Scientist: The target is a phosphohistidine phosphatase from Micromonosporaceae, possibly a single domain of it. The site combines a cluster of arginines and histidines with surrounding loops and helices.

Target sequence: MTERTLILLRHAKAADPDDYATDIERPLAPRGRRDAAAAGAWLKEQDLRPEAVLCSPAVRTRQTLAELGLDAPVVYEHRIYTGPALDTLELIQQTAASVATLLLVGHNPTISDLSNELYSASLDSTGLSTSGLAVHRFEGTWASLTRAPLAAAHTARA

Starting minibinder, 94 residues: SFEREIDALEREAEAYARRRGFDRAARLVLRAAFRALRRLARRDPDKARRFYDRFRRNLGRIETPQELYIYYSDYFEDDPRFQRAIYWIHRRFR

Predicted starting complex, target first:
Amino acid sequence: MTERTLILLRHAKAADPDDYATDIERPLAPRGRRDAAAAGAWLKEQDLRPEAVLCSPAVRTRQTLAELGLDAPVVYEHRIYTGPALDTLELIQQTAASVATLLLVGHNPTISDLSNELYSASLDSTGLSTSGLAVHRFEGTWASLTRAPLAAAHTARA
Amino acid sequence: SFEREIDALEREAEAYARRRGFDRAARLVLRAAFRALRRLARRDPDKARRFYDRFRRNLGRIETPQELYIYYSDYFEDDPRFQRAIYWIHRRFR
Repeated sequence: MTERTLILLRHAKAADPDDYATDIERPLAPRGRRDAAAAGAWLKEQDLRPEAVLCSPAVRTRQTLAELGLDAPVVYEHRIYTGPALDTLELIQQTAASVATLLLVGHNPTISDLSNELYSASLDSTGLSTSGLAVHRFEGTWASLTRAPLAAAHTARA
Repeated sequence: SFEREIDALEREAEAYARRRGFDRAARLVLRAAFRALRRLARRDPDKARRFYDRFRRNLGRIETPQELYIYYSDYFEDDPRFQRAIYWIHRRFR
């Protein structure tokens, strides 16, 4: 059995910008923290237990991840923040063969583009909302991933 | 008027994008962002003023088109016309 699960999560609602923060340092809003915790609760309810995490280094993605309450190794990859969907797919394809369930925490539009490409979504889609997630499943290896049907989609709100 | 201020900022942003050599996709995202700002100004002028002030202060700090895409996707998450536009642009020119 070689079914693999990829969970793509857009960070939760971020604070409005302030005058002195760089974008990468912009944190979650209070509502975003509550919604991220709700996303974590939903993952537990669905028995979705990531064994590894790829996360953008942005503060808002790190904070989203923290609110999920996971106990899994995390790798921070700047290309999730700066790169196109193909760069992110390449990072996913480097995931260790022993991992059955991978979580990636990232940003729009790139994370939505990746999700839509994996299952050939309609071009009329508006993509994932903040704290929105897509669960993709496929047979095979991470290294060979090109298509993965959408098994579930959820937008967590507290 | 605030609408005239928005028009002036859009001209400034377009000039900045040309100086940086931003591609057509990035320039289209800027246009979509200013349309979204005008919609926000009608709906919630105080929030629009805060966003306008942030645009103006940070325009010169945006170094890559990807930073534009992320920044505006987050800021205009509640604007479905903007979200469709940026998604279409991103897919067309990826």

Colleague: All structures and outcomes here are computed predictions, not measurements. Each candidate is made from and compared with the incumbent, the best design so far.

Scientist: What does R50K do in the binder's helix 3?

Colleague: Predicted binding is about the same, so the start remains the incumbent. Arginine forms a salt bridge with target D16, while lysine finds no lasting partner. That particular bridge seems dispensable.

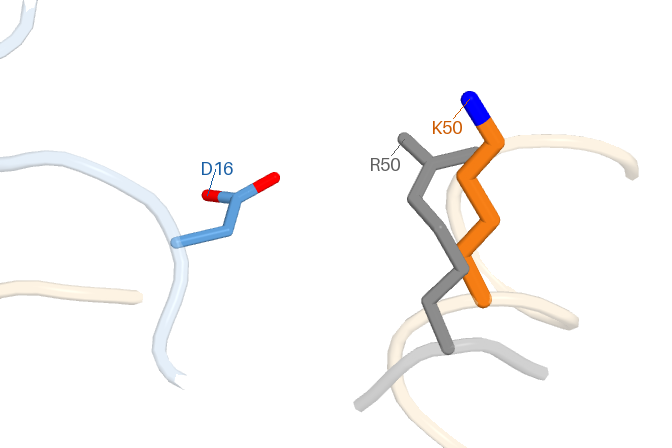
Binder mutation R50K beside target D16, with the old side chain gray, the new one orange and the target blue. Here and below, any dashes link polar atoms that lie close in one sampled model; the text counts only contacts that most of the models share.

Scientist: And the loop mutations E77L and R94N together?

Colleague: That candidate ranks far lower. In the incumbent, E77 hydrogen-bonds to target T130, and R94 pairs with target D113 and E117. The mutant cannot be placed reliably, so its contacts are unknown, and this comparison cannot separate the two mutations.

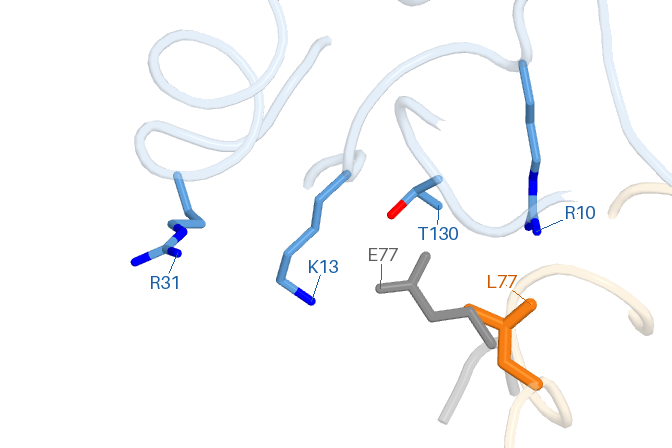
Binder mutation E77L with target R10, K13, R31 and T130.

Scientist: What about R50K with R84K in helix 5?

Colleague: It ranks about level and is not kept. The bridge to target D16 disappears again, while K84 rests against target T126, which arginine only grazes.

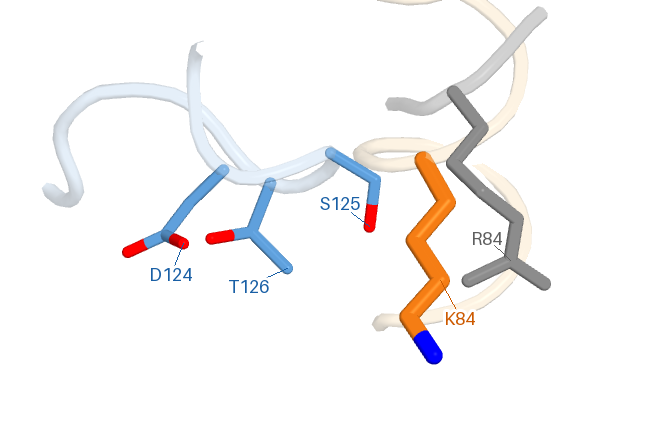
Binder mutation R84K near target D124, S125 and T126.

Scientist: How does R54F, in helix 3, fare?

Colleague: It comes out far ahead in the prediction and becomes the incumbent. Arginine touches target P17 and hydrogen-bonds to the backbone of D18 and A21. Phenylalanine instead lies against target P17, Y20, T22 and D23, suggesting that this stretch suits a broad, nonpolar ring. Nearby, binder R57 gains hydrogen bonds to the target backbone and binder R61 meets target T22, although binder Q66 loses its hydrogen bonds.

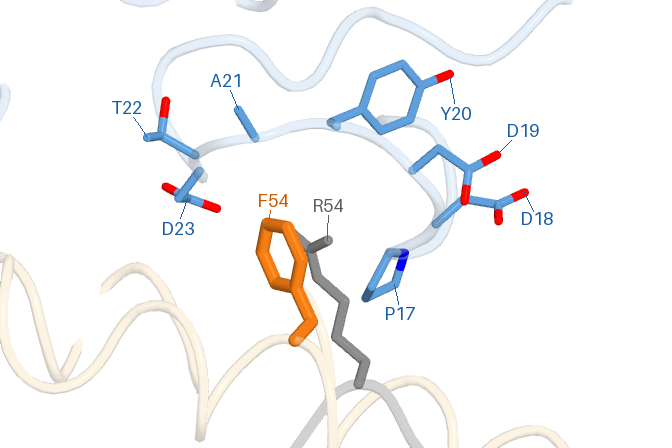
Binder mutation R54F along the target stretch from P17 to D23.

Scientist: What happens with Q66E in helix 4?

Colleague: Predicted binding is weaker. Glutamine sits against target T82, G83 and P84, and glutamate loses T82. The side chains are similar in shape, so the likely cost is placing a charge against this uncharged patch.

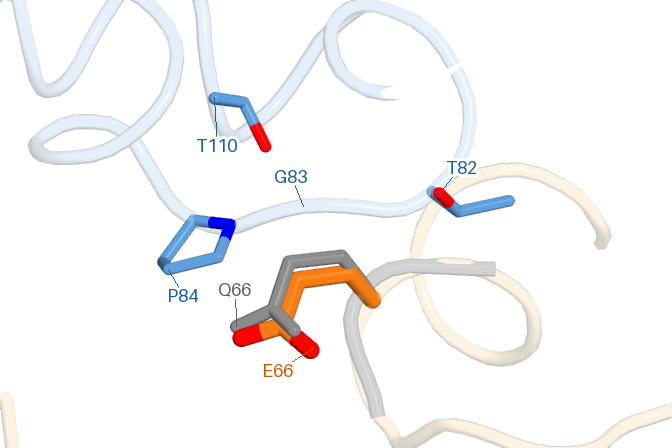
Binder mutation Q66E with target T82, G83, P84 and T110.

Scientist: And E77L alone?

Colleague: It falls far behind in the prediction. In this incumbent, E77 forms a salt bridge with target R10, whereas leucine leans on target T130. Nonpolar contact apparently cannot replace the charge pairing.

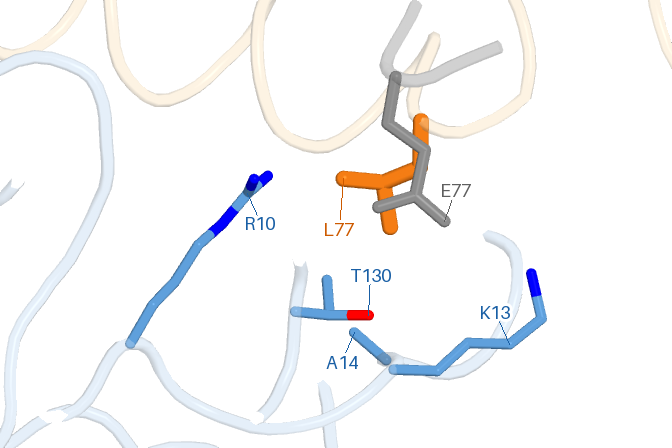
Binder mutation E77L near target R10, K13, A14 and T130.

Scientist: Suppose R61H in helix 3 accompanies Q66L.

Colleague: The pair is predicted to bind much worse. Histidine gives up arginine's contact with target T22, and leucine keeps target T82 and G83 but trades P84 for P109. Binder T64 also loses its hydrogen bond to the backbone of target T82. Either mutation, or both, could be responsible.

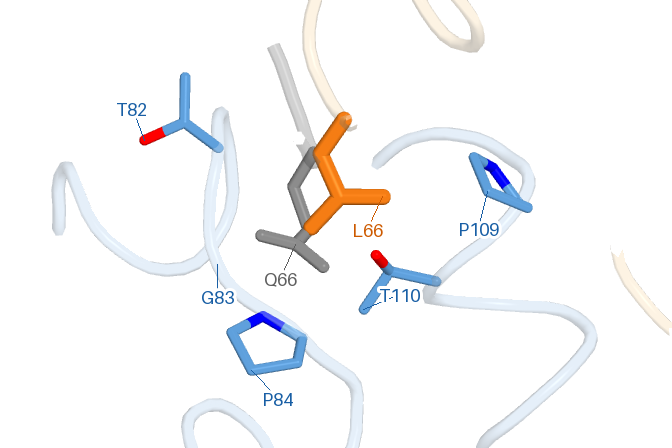
Binder mutation Q66L among target T82, G83, P84, P109 and T110.

Scientist: What does E67D do in helix 4?

Colleague: It ranks lower. Glutamate lies along target Y81 and T82, but aspartate only brushes T82. The charge is unchanged and the side chain is one carbon shorter, so reach probably matters here.

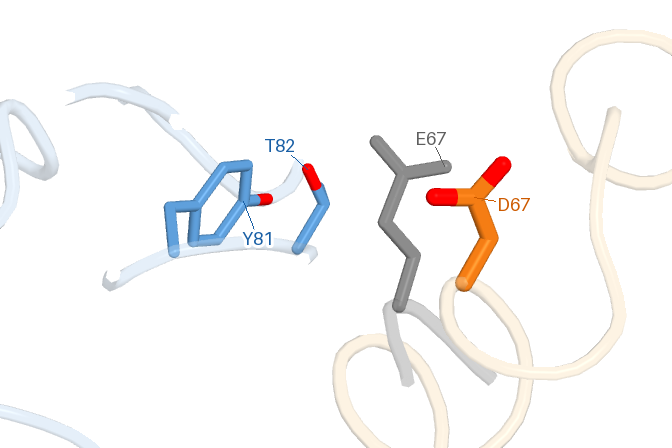
Binder mutation E67D beside target Y81 and T82.

Scientist: How about R84S with R91Y, both in helix 5?

Colleague: Together they weaken predicted binding. Serine loses a faint contact with target T126. Tyrosine still meets target L123 but lacks arginine's hydrogen bond to the backbone of target A121. That bond may matter, though neither mutation is seen alone.

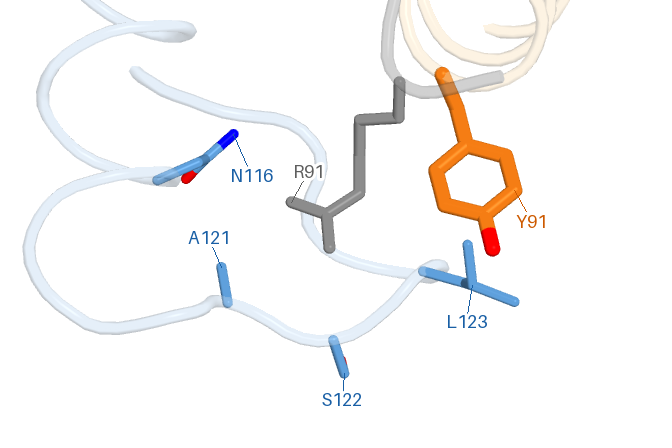
Binder mutation R91Y with target N116, A121, S122 and L123.

Scientist: And N58R in helix 3 with Y87R in helix 5?

Colleague: This candidate ranks much lower. Either residue at binder position 58 hydrogen-bonds to the backbone of target A21. Binder Y87 hydrogen-bonds to target N108 and spreads over P109, S112, D113, T126 and G127, whereas arginine engages only S125 and T126. Losing the ring's broad fit is a plausible cause, but N58R may contribute, and binder F54 also loses some contact.

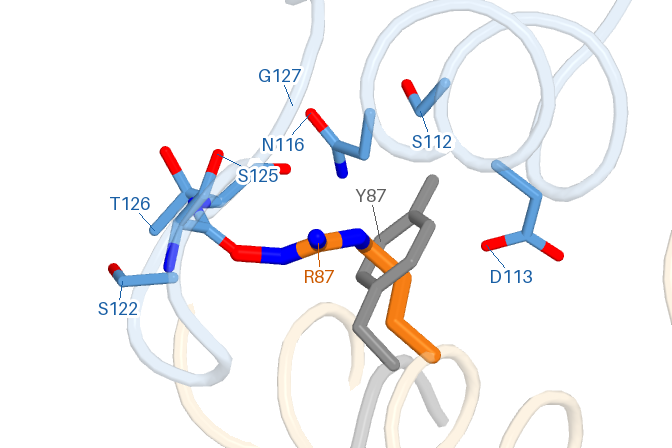
Binder mutation Y87R amid target residues including S112, D113, S125, T126 and G127.

Scientist: What about R50L?

Colleague: It is predicted to bind worse. The salt bridge to target D16 gives way to a glancing contact with target P17. Lysine loses that bridge without penalty in the starting design, so the preference may be for a positive or polar side chain near this acidic stretch.

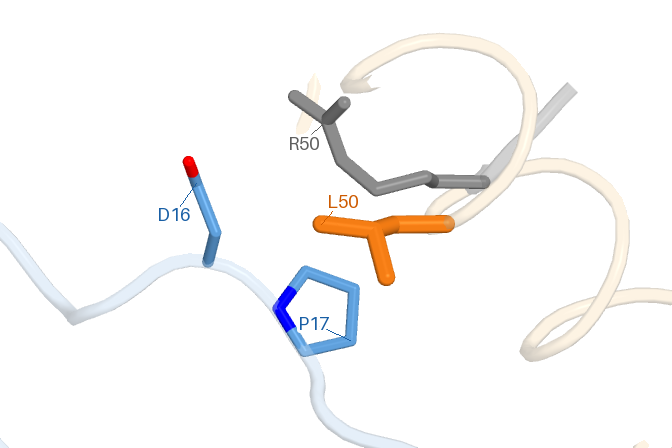
Binder mutation R50L beside target D16 and P17.

Scientist: Where does Y69E, in helix 4, land?

Colleague: It ranks higher and joins R54F in the incumbent. Both tyrosine and glutamate rest against target P109, so the contacts do not explain the gain.

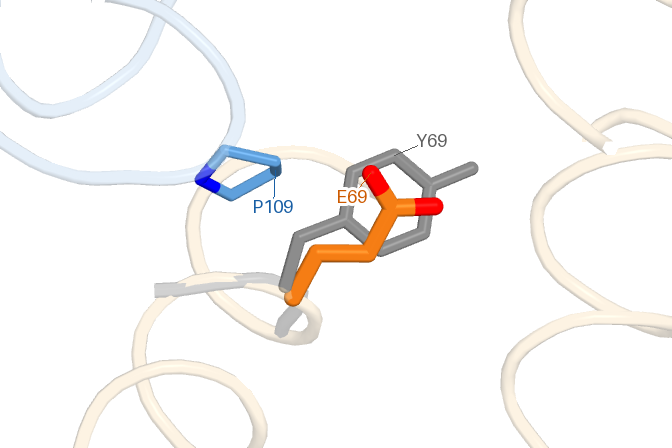
Binder mutation Y69E next to target P109.

Scientist: And S73R, a turn further along?

Colleague: Predicted binding is far weaker. Serine fits against target N108. Arginine touches target H107 as well, but brings its positive charge close to target R10. Repulsion and crowding are both plausible, and binder D74 no longer nestles against target R26.

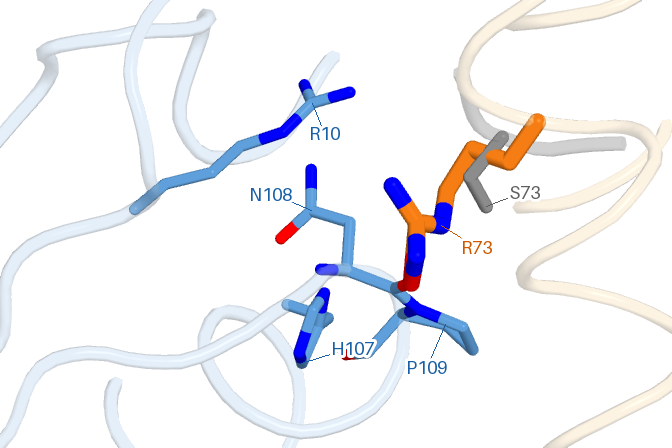
Binder mutation S73R with target R10, H107, N108 and P109.

Scientist: What does Q66T do?

Colleague: The ranking hardly moves, so the incumbent keeps glutamine. Threonine retains target T82 and G83, loses P84 and adds a hydrogen bond to the G83 backbone. A neutral polar side chain of either length seems acceptable.

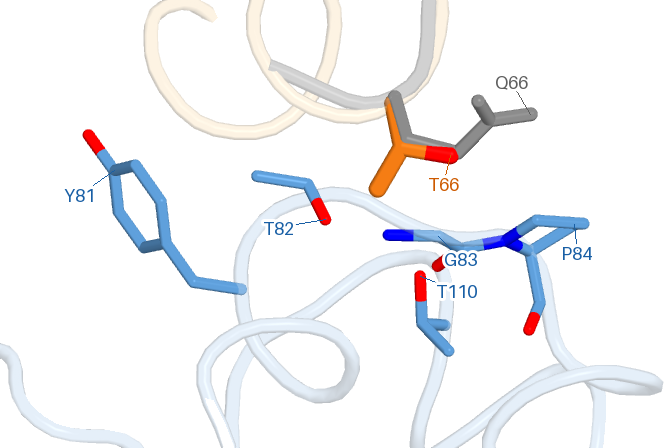
Binder mutation Q66T among target Y81, T82, G83, P84 and T110.

Scientist: How do Y71I in helix 4 and E77D in the following loop fare?

Colleague: They come out ahead in the prediction, and both are kept. Isoleucine touches target D23, as tyrosine does. In the design carrying Y69E, E77 only skims target R10, K13 and T130, while aspartate forms a salt bridge with R10. That pairing could explain the gain, but its effect cannot be separated from that of Y71I.

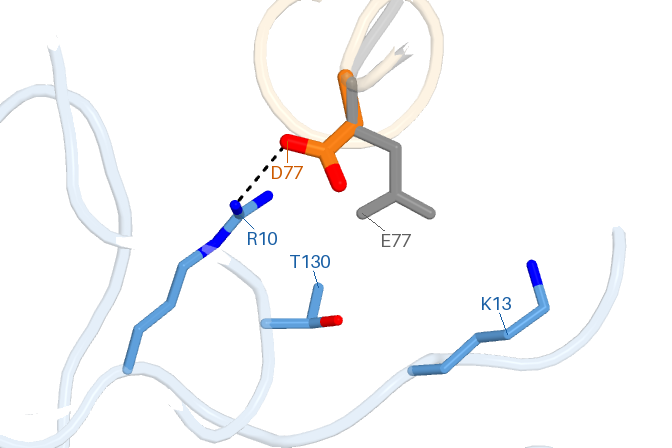
Binder mutation E77D near target R10, K13 and T130.

Scientist: Which design ranks highest overall?

Colleague: The one carrying R54F, Y69E, Y71I and E77D. It is predicted to bind far better than the start, with a confidently modelled interface.

Its sequence: SFEREIDALEREAEAYARRRGFDRAARLVLRAAFRALRRLARRDPDKARRFYDFFRRNLGRIETPQELEIIYSDYFDDDPRFQRAIYWIHRRFR

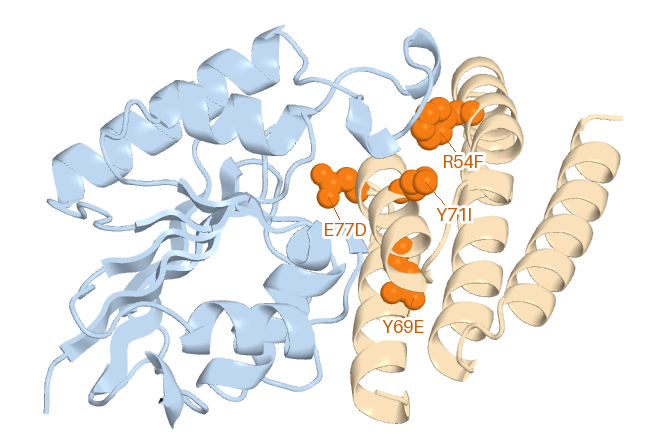
The final complex, with the target pale blue, the binder pale orange and side chains that differ from the start as orange spheres.

Scientist: So what does this target want from a binder?

Colleague: The predictions favor acidic side chains facing its basic cluster. Binder D74, though never varied, forms salt bridges with target R10, R26 and R60 and a hydrogen bond with H11, while binder D77 also pairs with R10. Around that center they favor rings: binder F54 against target P17, T22 and D23, and probably binder Y87 across the surface around target P109.

Elsewhere on the binder, they favor a positive residue at 50, a neutral polar one at 66, glutamate's reach at 67, glutamate over tyrosine at 69, and serine over arginine at 73. They disfavor leucine at 50 or 77, negative charge at 66, and a bulky positive side chain beside target R10.